Designing a minibinder against ribosomal protein uL16

The target is the large ribosomal subunit protein uL16 from Lachnospira eligens.

Target sequence: MLLPKRVKHRRQFRGSMAGKATRGNKITNGEFGIVATEPCWIKSNQIEAARVAMTRYIKRGGKVFIKIFPDKPVTGKPIGVRMGKGKGNLECWVAVVKPGRVMFEISGVAEETAREALRLATHKLPCKCKIVSRADLEGGDNSEN

Starting binder sequence: DDEEEAQLLARAYAAFFGDDLSLGELSPEELAILRRLGVDPSDPRFLPALSRRGYTMYEEQNEDGRWVLRVEKDQ

Every structure and every effect on binding described here is inferred by computation, and none has been observed in an experiment.

Round 1 tests Y13R+D19E, and the variant is predicted to behave as a binder equivalent to the starting design. The binder's first helix trades an aromatic ring for a positive charge, and an acidic loop residue grows slightly longer. Neither sequence can be placed on the target with confidence, so there are no trustworthy contacts to compare. The starting design remains the template, meaning the best design so far and the one on which the next replacements are made.

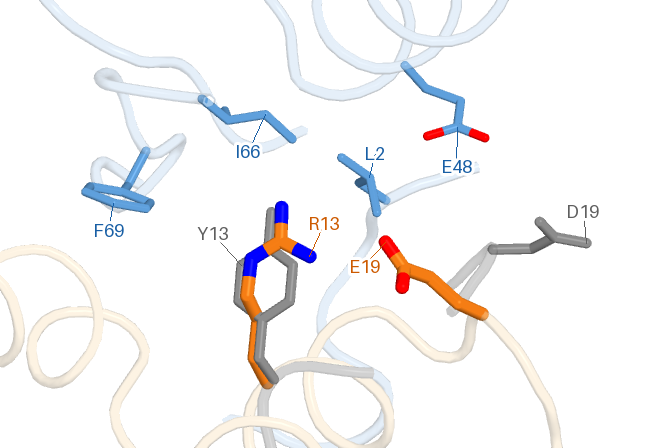
Y13R+D19E near target Leu2, Glu48, Ile66 and Phe69, with the old binder laid onto the new pose, old side chains in gray, new ones in orange and target residues in blue. In every panel, a dashed line is a polar contact in that particular model; the text goes by what most predictions agree on, which may be fewer bonds.

In round 2, swapping in S22M+W67Q is expected to leave a weaker binder of the target. A small polar loop residue becomes a longer, nonpolar methionine, and the large ring on the binder's second strand becomes a polar amide. The binding arrangement is uncertain before and after, and this round cannot divide the loss between the replacements. Both are dropped.

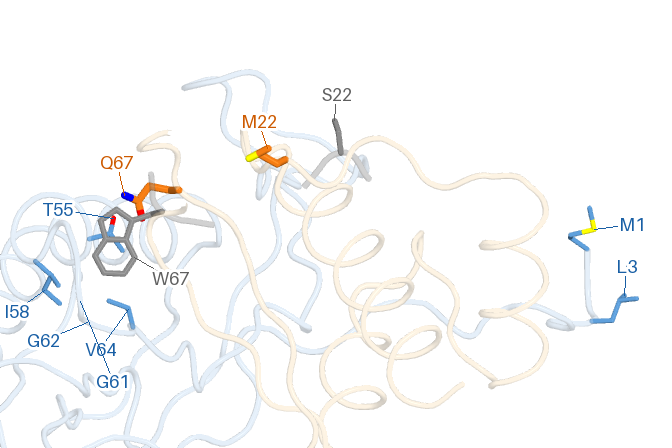
S22M+W67Q, with target residues including Thr55, Ile58, Gly62 and Val64.

Round 3 makes Q61E on the binder's first strand, and the variant likely ranks below the template as a binder. Glutamate has nearly the shape of glutamine, but it carries a negative charge and its side chain cannot donate a hydrogen bond. Either difference could matter, although without a dependable model of the complex we cannot tie it to a contact. Gln61 stays.

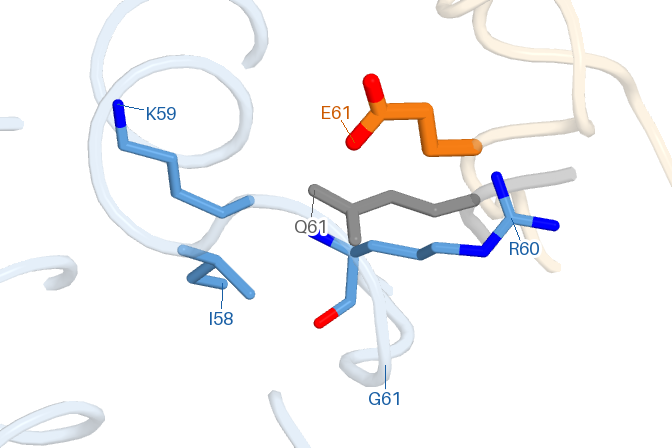
Q61E, with target Ile58, Lys59, Arg60 and Gly61.

Round 4 tests W67Y, which the computation finds unfavorable to binding. Tyrosine keeps an aromatic ring on the binder's second strand, but the ring is smaller and its hydrogen-bonding group sits in a different place. The docking is still unresolved, so we can infer only that aromatic character alone may not be enough here. Trp67 stays.

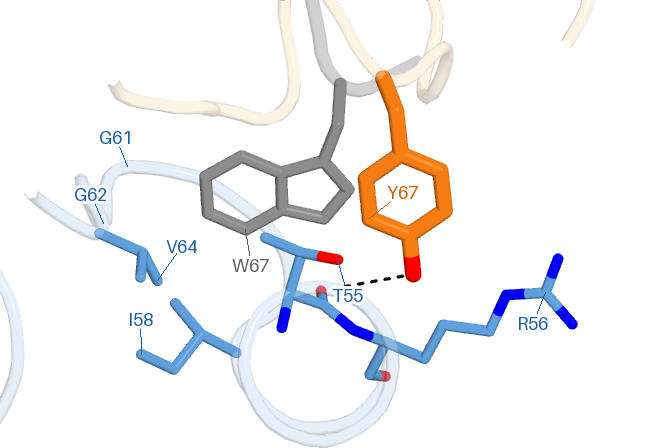
W67Y, with target residues including Thr55, Arg56, Ile58 and Val64.

In round 5, the L47F variant is predicted to show binding on par with the template. One hydrophobic side chain in the binder's third helix gives way to a larger, flatter one. Neither version settles into a reliable position on the target, and the replacement is not carried forward.

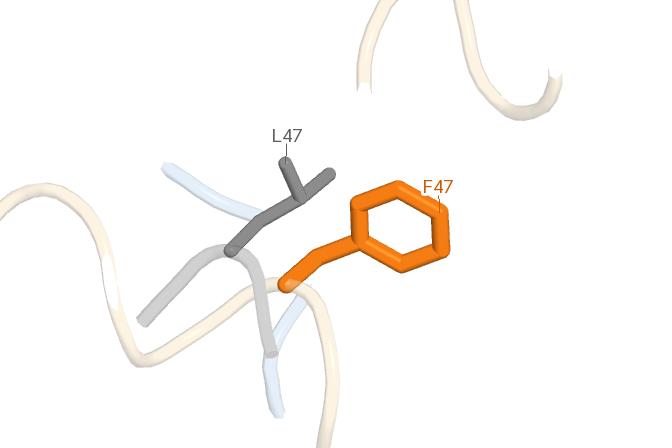
L47F, with the old binder laid onto the new pose and no target residue close enough to be drawn.

In round 6, Y13A+M57I leaves the design a stronger binder by prediction. The complex can now be modelled with confidence. Ala13, in the binder's first helix, makes no consistent contact with the target. Ile57, on the first strand, hydrogen bonds through its backbone to the backbone of target Ile66 and rests against target Phe69.

Isoleucine branches close to the backbone and favors the extended shape of a strand, so it may help the binder's strand pair with the target's while offering Phe69 a hydrophobic partner. Removing the bulky Tyr13 could also contribute, and no variant separates the two effects. The pair is kept as the new template.

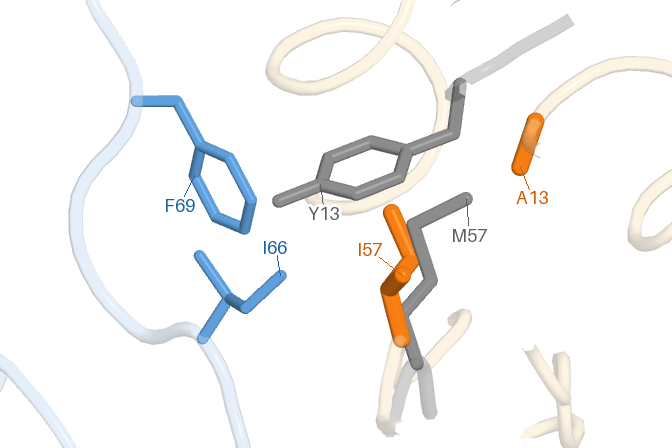
Y13A+M57I, with target Ile66 and Phe69.

Round 7 tests R45V+Q61D, and the variant is predicted to behave as a severely compromised binder. In the template, binder Arg45 lies in a loop and only grazes target Asp71. Binder Gln61 hydrogen bonds to the backbone of target Ile58, Lys59 and Gly61 and lies against Arg60. After the replacements, the complex is no longer reliably defined.

Backbone carbonyls need hydrogen-bond donors, which an amide supplies and an acid does not. That would fit both aspartate here and glutamate in round 3. However, valine also removes the reach and charge of Arg45, so the loss cannot be assigned to position 61 alone. Neither replacement is kept.

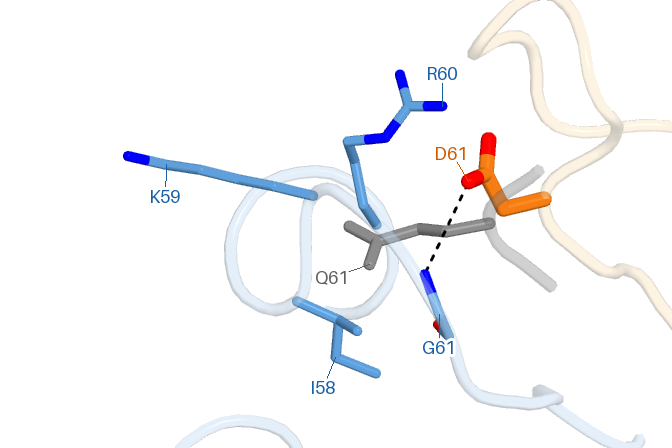
Q61D, with target Ile58, Lys59, Arg60 and Gly61.

In round 8, swapping in W67Q by itself is expected to weaken binding to the target. In the template, binder Trp67 hydrogen bonds to the backbone of target Thr55 and nestles against Thr55, Ile58, Gly62 and Val64. With glutamine, the binder loses its well-defined placement. Glutamine can donate a hydrogen bond but has no broad nonpolar face, while the tyrosine of round 4 has a ring of different size and geometry. The site seems to suit tryptophan's combination of surface and donor, and Trp67 is retained.

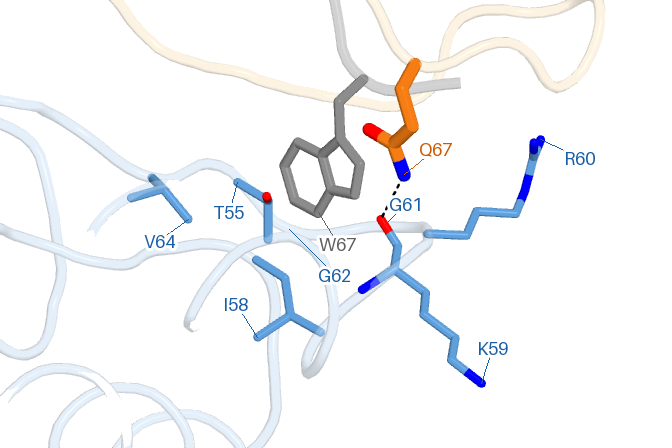
W67Q, with target residues including Thr55, Ile58, Gly62 and Val64.

Round 9 makes P48A+E59T, and the variant likely ranks above the template as a binder. In the binder's third helix, Pro48 touches target Phe69 and Asp71, whereas Ala48 touches only Asp71. On the first strand, Thr59 gives up the salt bridge that Glu59 makes with target Arg51, but still lies against that residue and keeps the backbone hydrogen bonding to target Val64. Elsewhere, binder Arg45 comes to rest on Asp71, and binder Gln61 loses its hydrogen bond to the Ile58 backbone.

Notice that the prediction improves even though a salt bridge disappears. Threonine suits strands and alanine suits helices, so better support for the binder's own structure is a possible reason, though we cannot say which replacement matters. Both enter the template.

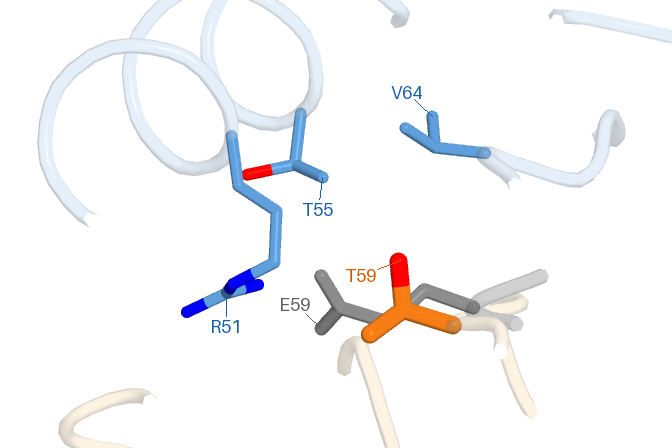
E59T, with target Arg51, Thr55 and Val64.

Round 10 tests Y58R, which appears in the computation to be highly unfavorable to binding. Binder Tyr58, on the first strand, lies against target Lys63 and Phe65, and with arginine there is no longer a credible docked structure. A flat ring can cover both a phenylalanine and the nonpolar stem of a lysine. Arginine probably fits that surface less well, and it would bring a positive charge near Lys63. The template keeps Tyr58.

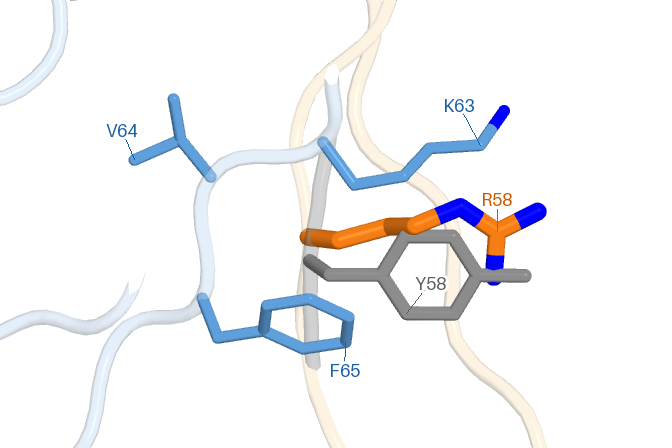
Y58R, with target Lys63, Val64 and Phe65.

In round 11, the A48R+S51F variant is predicted to bind more weakly than the template. Both positions are in the binder's third helix. Arg48 keeps the contact with target Asp71 and adds a salt bridge to it, but also comes close to the like charge of target Arg101. Phe51 touches target Phe69, as Ser51 already does. Repulsion may offset the salt bridge, or the larger side chains may crowd this part of the interface. The round does not distinguish these explanations, and both replacements are discarded.

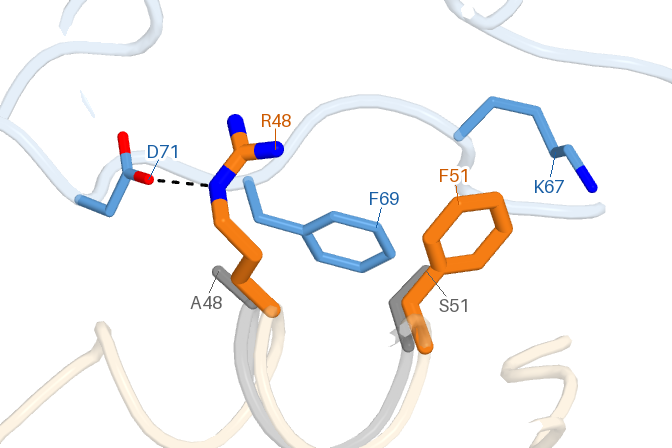
A48R+S51F, with target Lys67, Phe69 and Asp71.

In round 12, L69I+K73R leaves the design a stronger binder in the model. Both are conservative replacements on the binder's second strand, and neither position has a persistent contact with the target before or after. The contacts therefore do not explain the gain, although isoleucine's preference for strands could act indirectly. The pair joins the template.

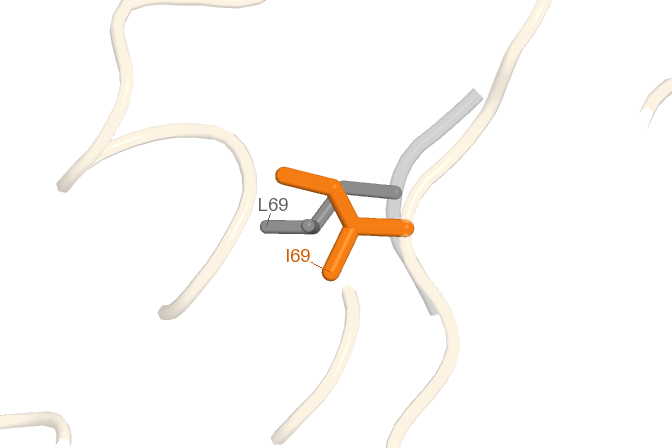
L69I, with no target residue close enough to be drawn.

Round 13 tests R45Q, and the variant is predicted to behave as a much poorer binder. In the current template, this binder loop residue leans on target Trp93. Gln45 keeps that contact and adds a hydrogen bond to the backbone of target Asp71, so the contacts alone do not account for the loss. Arginine's positive charge may be valuable beside an aromatic ring and near an acidic residue. That inference also fits the variant carrying neutral valine in round 7. Arg45 stays.

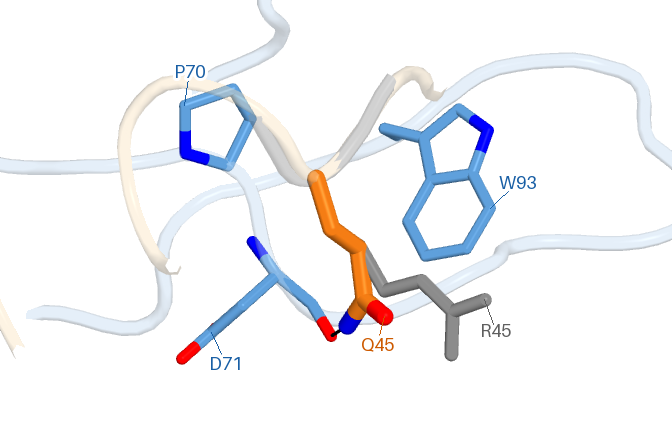
R45Q, with target Pro70, Asp71 and Trp93.

In round 14, swapping in Y58I is expected to give a weaker binder of the target. Like tyrosine, Ile58 on the binder's first strand touches target Lys63 and Phe65, but binder Thr56 loses its contact with Phe65. Meanwhile binder Leu47 reaches target Pro70, Thr59 hydrogen bonds to target Arg51, and Glu60 forms a salt bridge with Lys63. These additions do not rescue the prediction. Taken with round 10, this suggests that the surface prefers a broad aromatic ring to either a branched or a charged side chain. Tyr58 is retained.

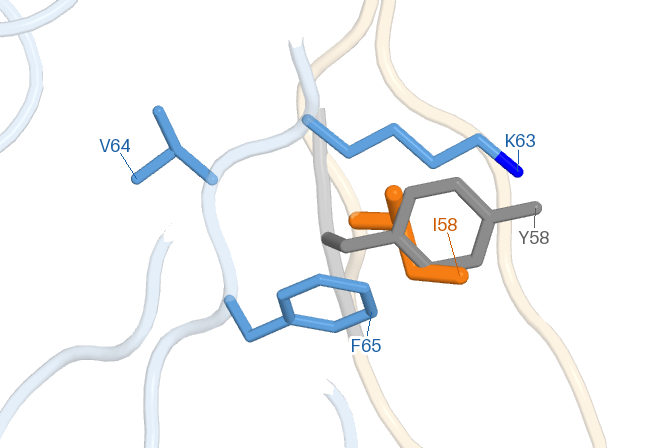
Y58I, with target Lys63, Val64 and Phe65.

Round 15 makes F17V+W67H, and the variant likely ranks far below the template as a binder. Phe17, in a binder loop, lies against target Glu48 and Ile66, while the shorter Val17 has no lasting contact. His67 touches target Thr55 and Arg56, but lacks tryptophan's hydrogen bond to the Thr55 backbone and its contacts with Ile58 and Gly62.

The neighboring binder strand changes too. Thr59 gains a hydrogen bond to target Thr55 and Gln61 now touches Lys59, but Gln61 loses its hydrogen bonds to the Lys59 and Gly61 backbone, and Glu60 leaves Lys63. Shrinking two aromatic side chains plausibly loosens the fit, though their separate shares are unknown. Neither replacement is kept.

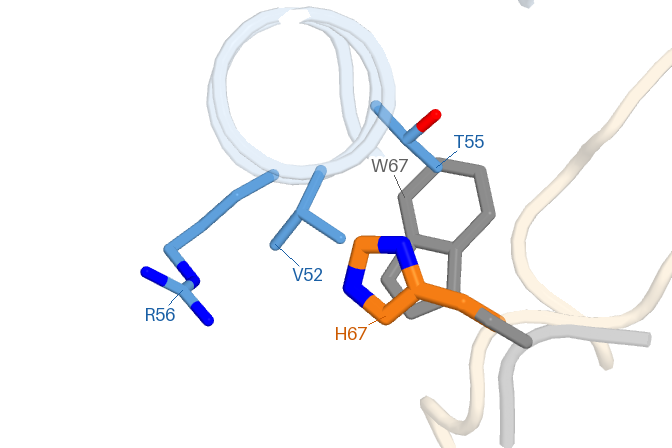
W67H, with the old binder laid onto the new pose and target Val52, Thr55 and Arg56 drawn.

Round 16 tests V39L, which the computation finds favorable to binding. This binder loop position makes no stable contact with the target as either valine or leucine. Elsewhere, binder Phe17 gains contact with target Arg51, and the backbone of binder Gly18 hydrogen bonds to target Glu48. The larger side chain may adjust the binder's internal packing and so reposition that other loop. V39L is kept.

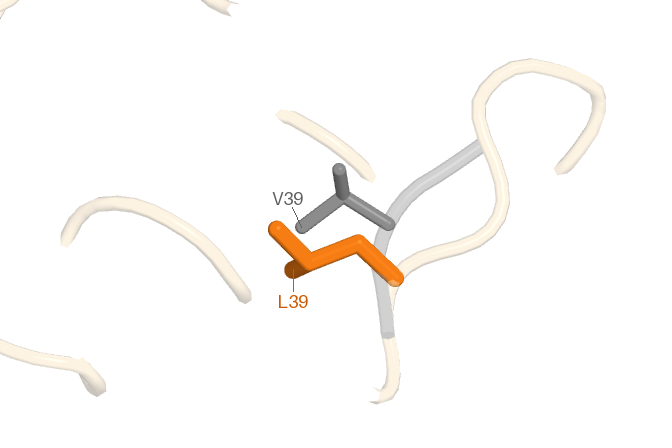
V39L, with no target residue close enough to be drawn.

The best design overall is this last template, carrying Y13A+V39L+P48A+M57I+E59T+L69I+K73R. It is predicted to bind far better than the starting design, and its interface is modelled with confidence.

Final binder sequence: DDEEEAQLLARAAAAFFGDDLSLGELSPEELAILRRLGLDPSDPRFLAALSRRGYTIYTEQNEDGRWVIRVERDQ

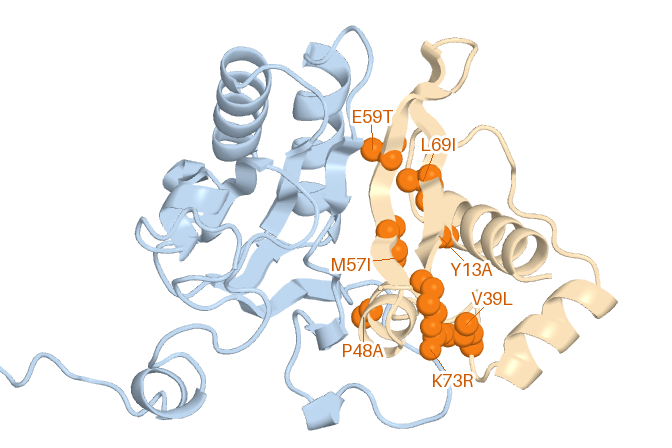
The whole final complex, with the target in pale blue, the binder in pale orange and the side chains that differ from the start as orange spheres.

For this target, the predictions favor a binder strand that pairs its backbone with target Val64 and Ile66, here through the strand-forming residues Thr59 and Ile57. Around that pairing they favor an aromatic ring at binder position 58 over target Lys63 and Phe65, a neutral amide at 61 for the backbone of target Lys59 and Gly61, and tryptophan at 67 against target Thr55, Ile58, Gly62 and Val64.

On one flank, they favor arginine at binder position 45 beside target Asp71 and Trp93. Binder Leu47, Ser51 and Ile57 surround target Phe69, and binder Arg52 forms a salt bridge with Asp71. On the other flank, binder Phe17 covers target Glu48, Arg51 and Ile66, and binder Asp19 pairs with Arg51, although neither is tested by itself.

The predictions argue against acids at binder position 61, smaller side chains at 67, and the loss of the ring at 58 or the charge at 45. They also disfavor enlarging 48 and 51 together, with a positive charge near target Arg101. An added salt bridge or hydrogen bond does not reliably improve predicted binding here, while conservative replacements away from the interface sometimes do.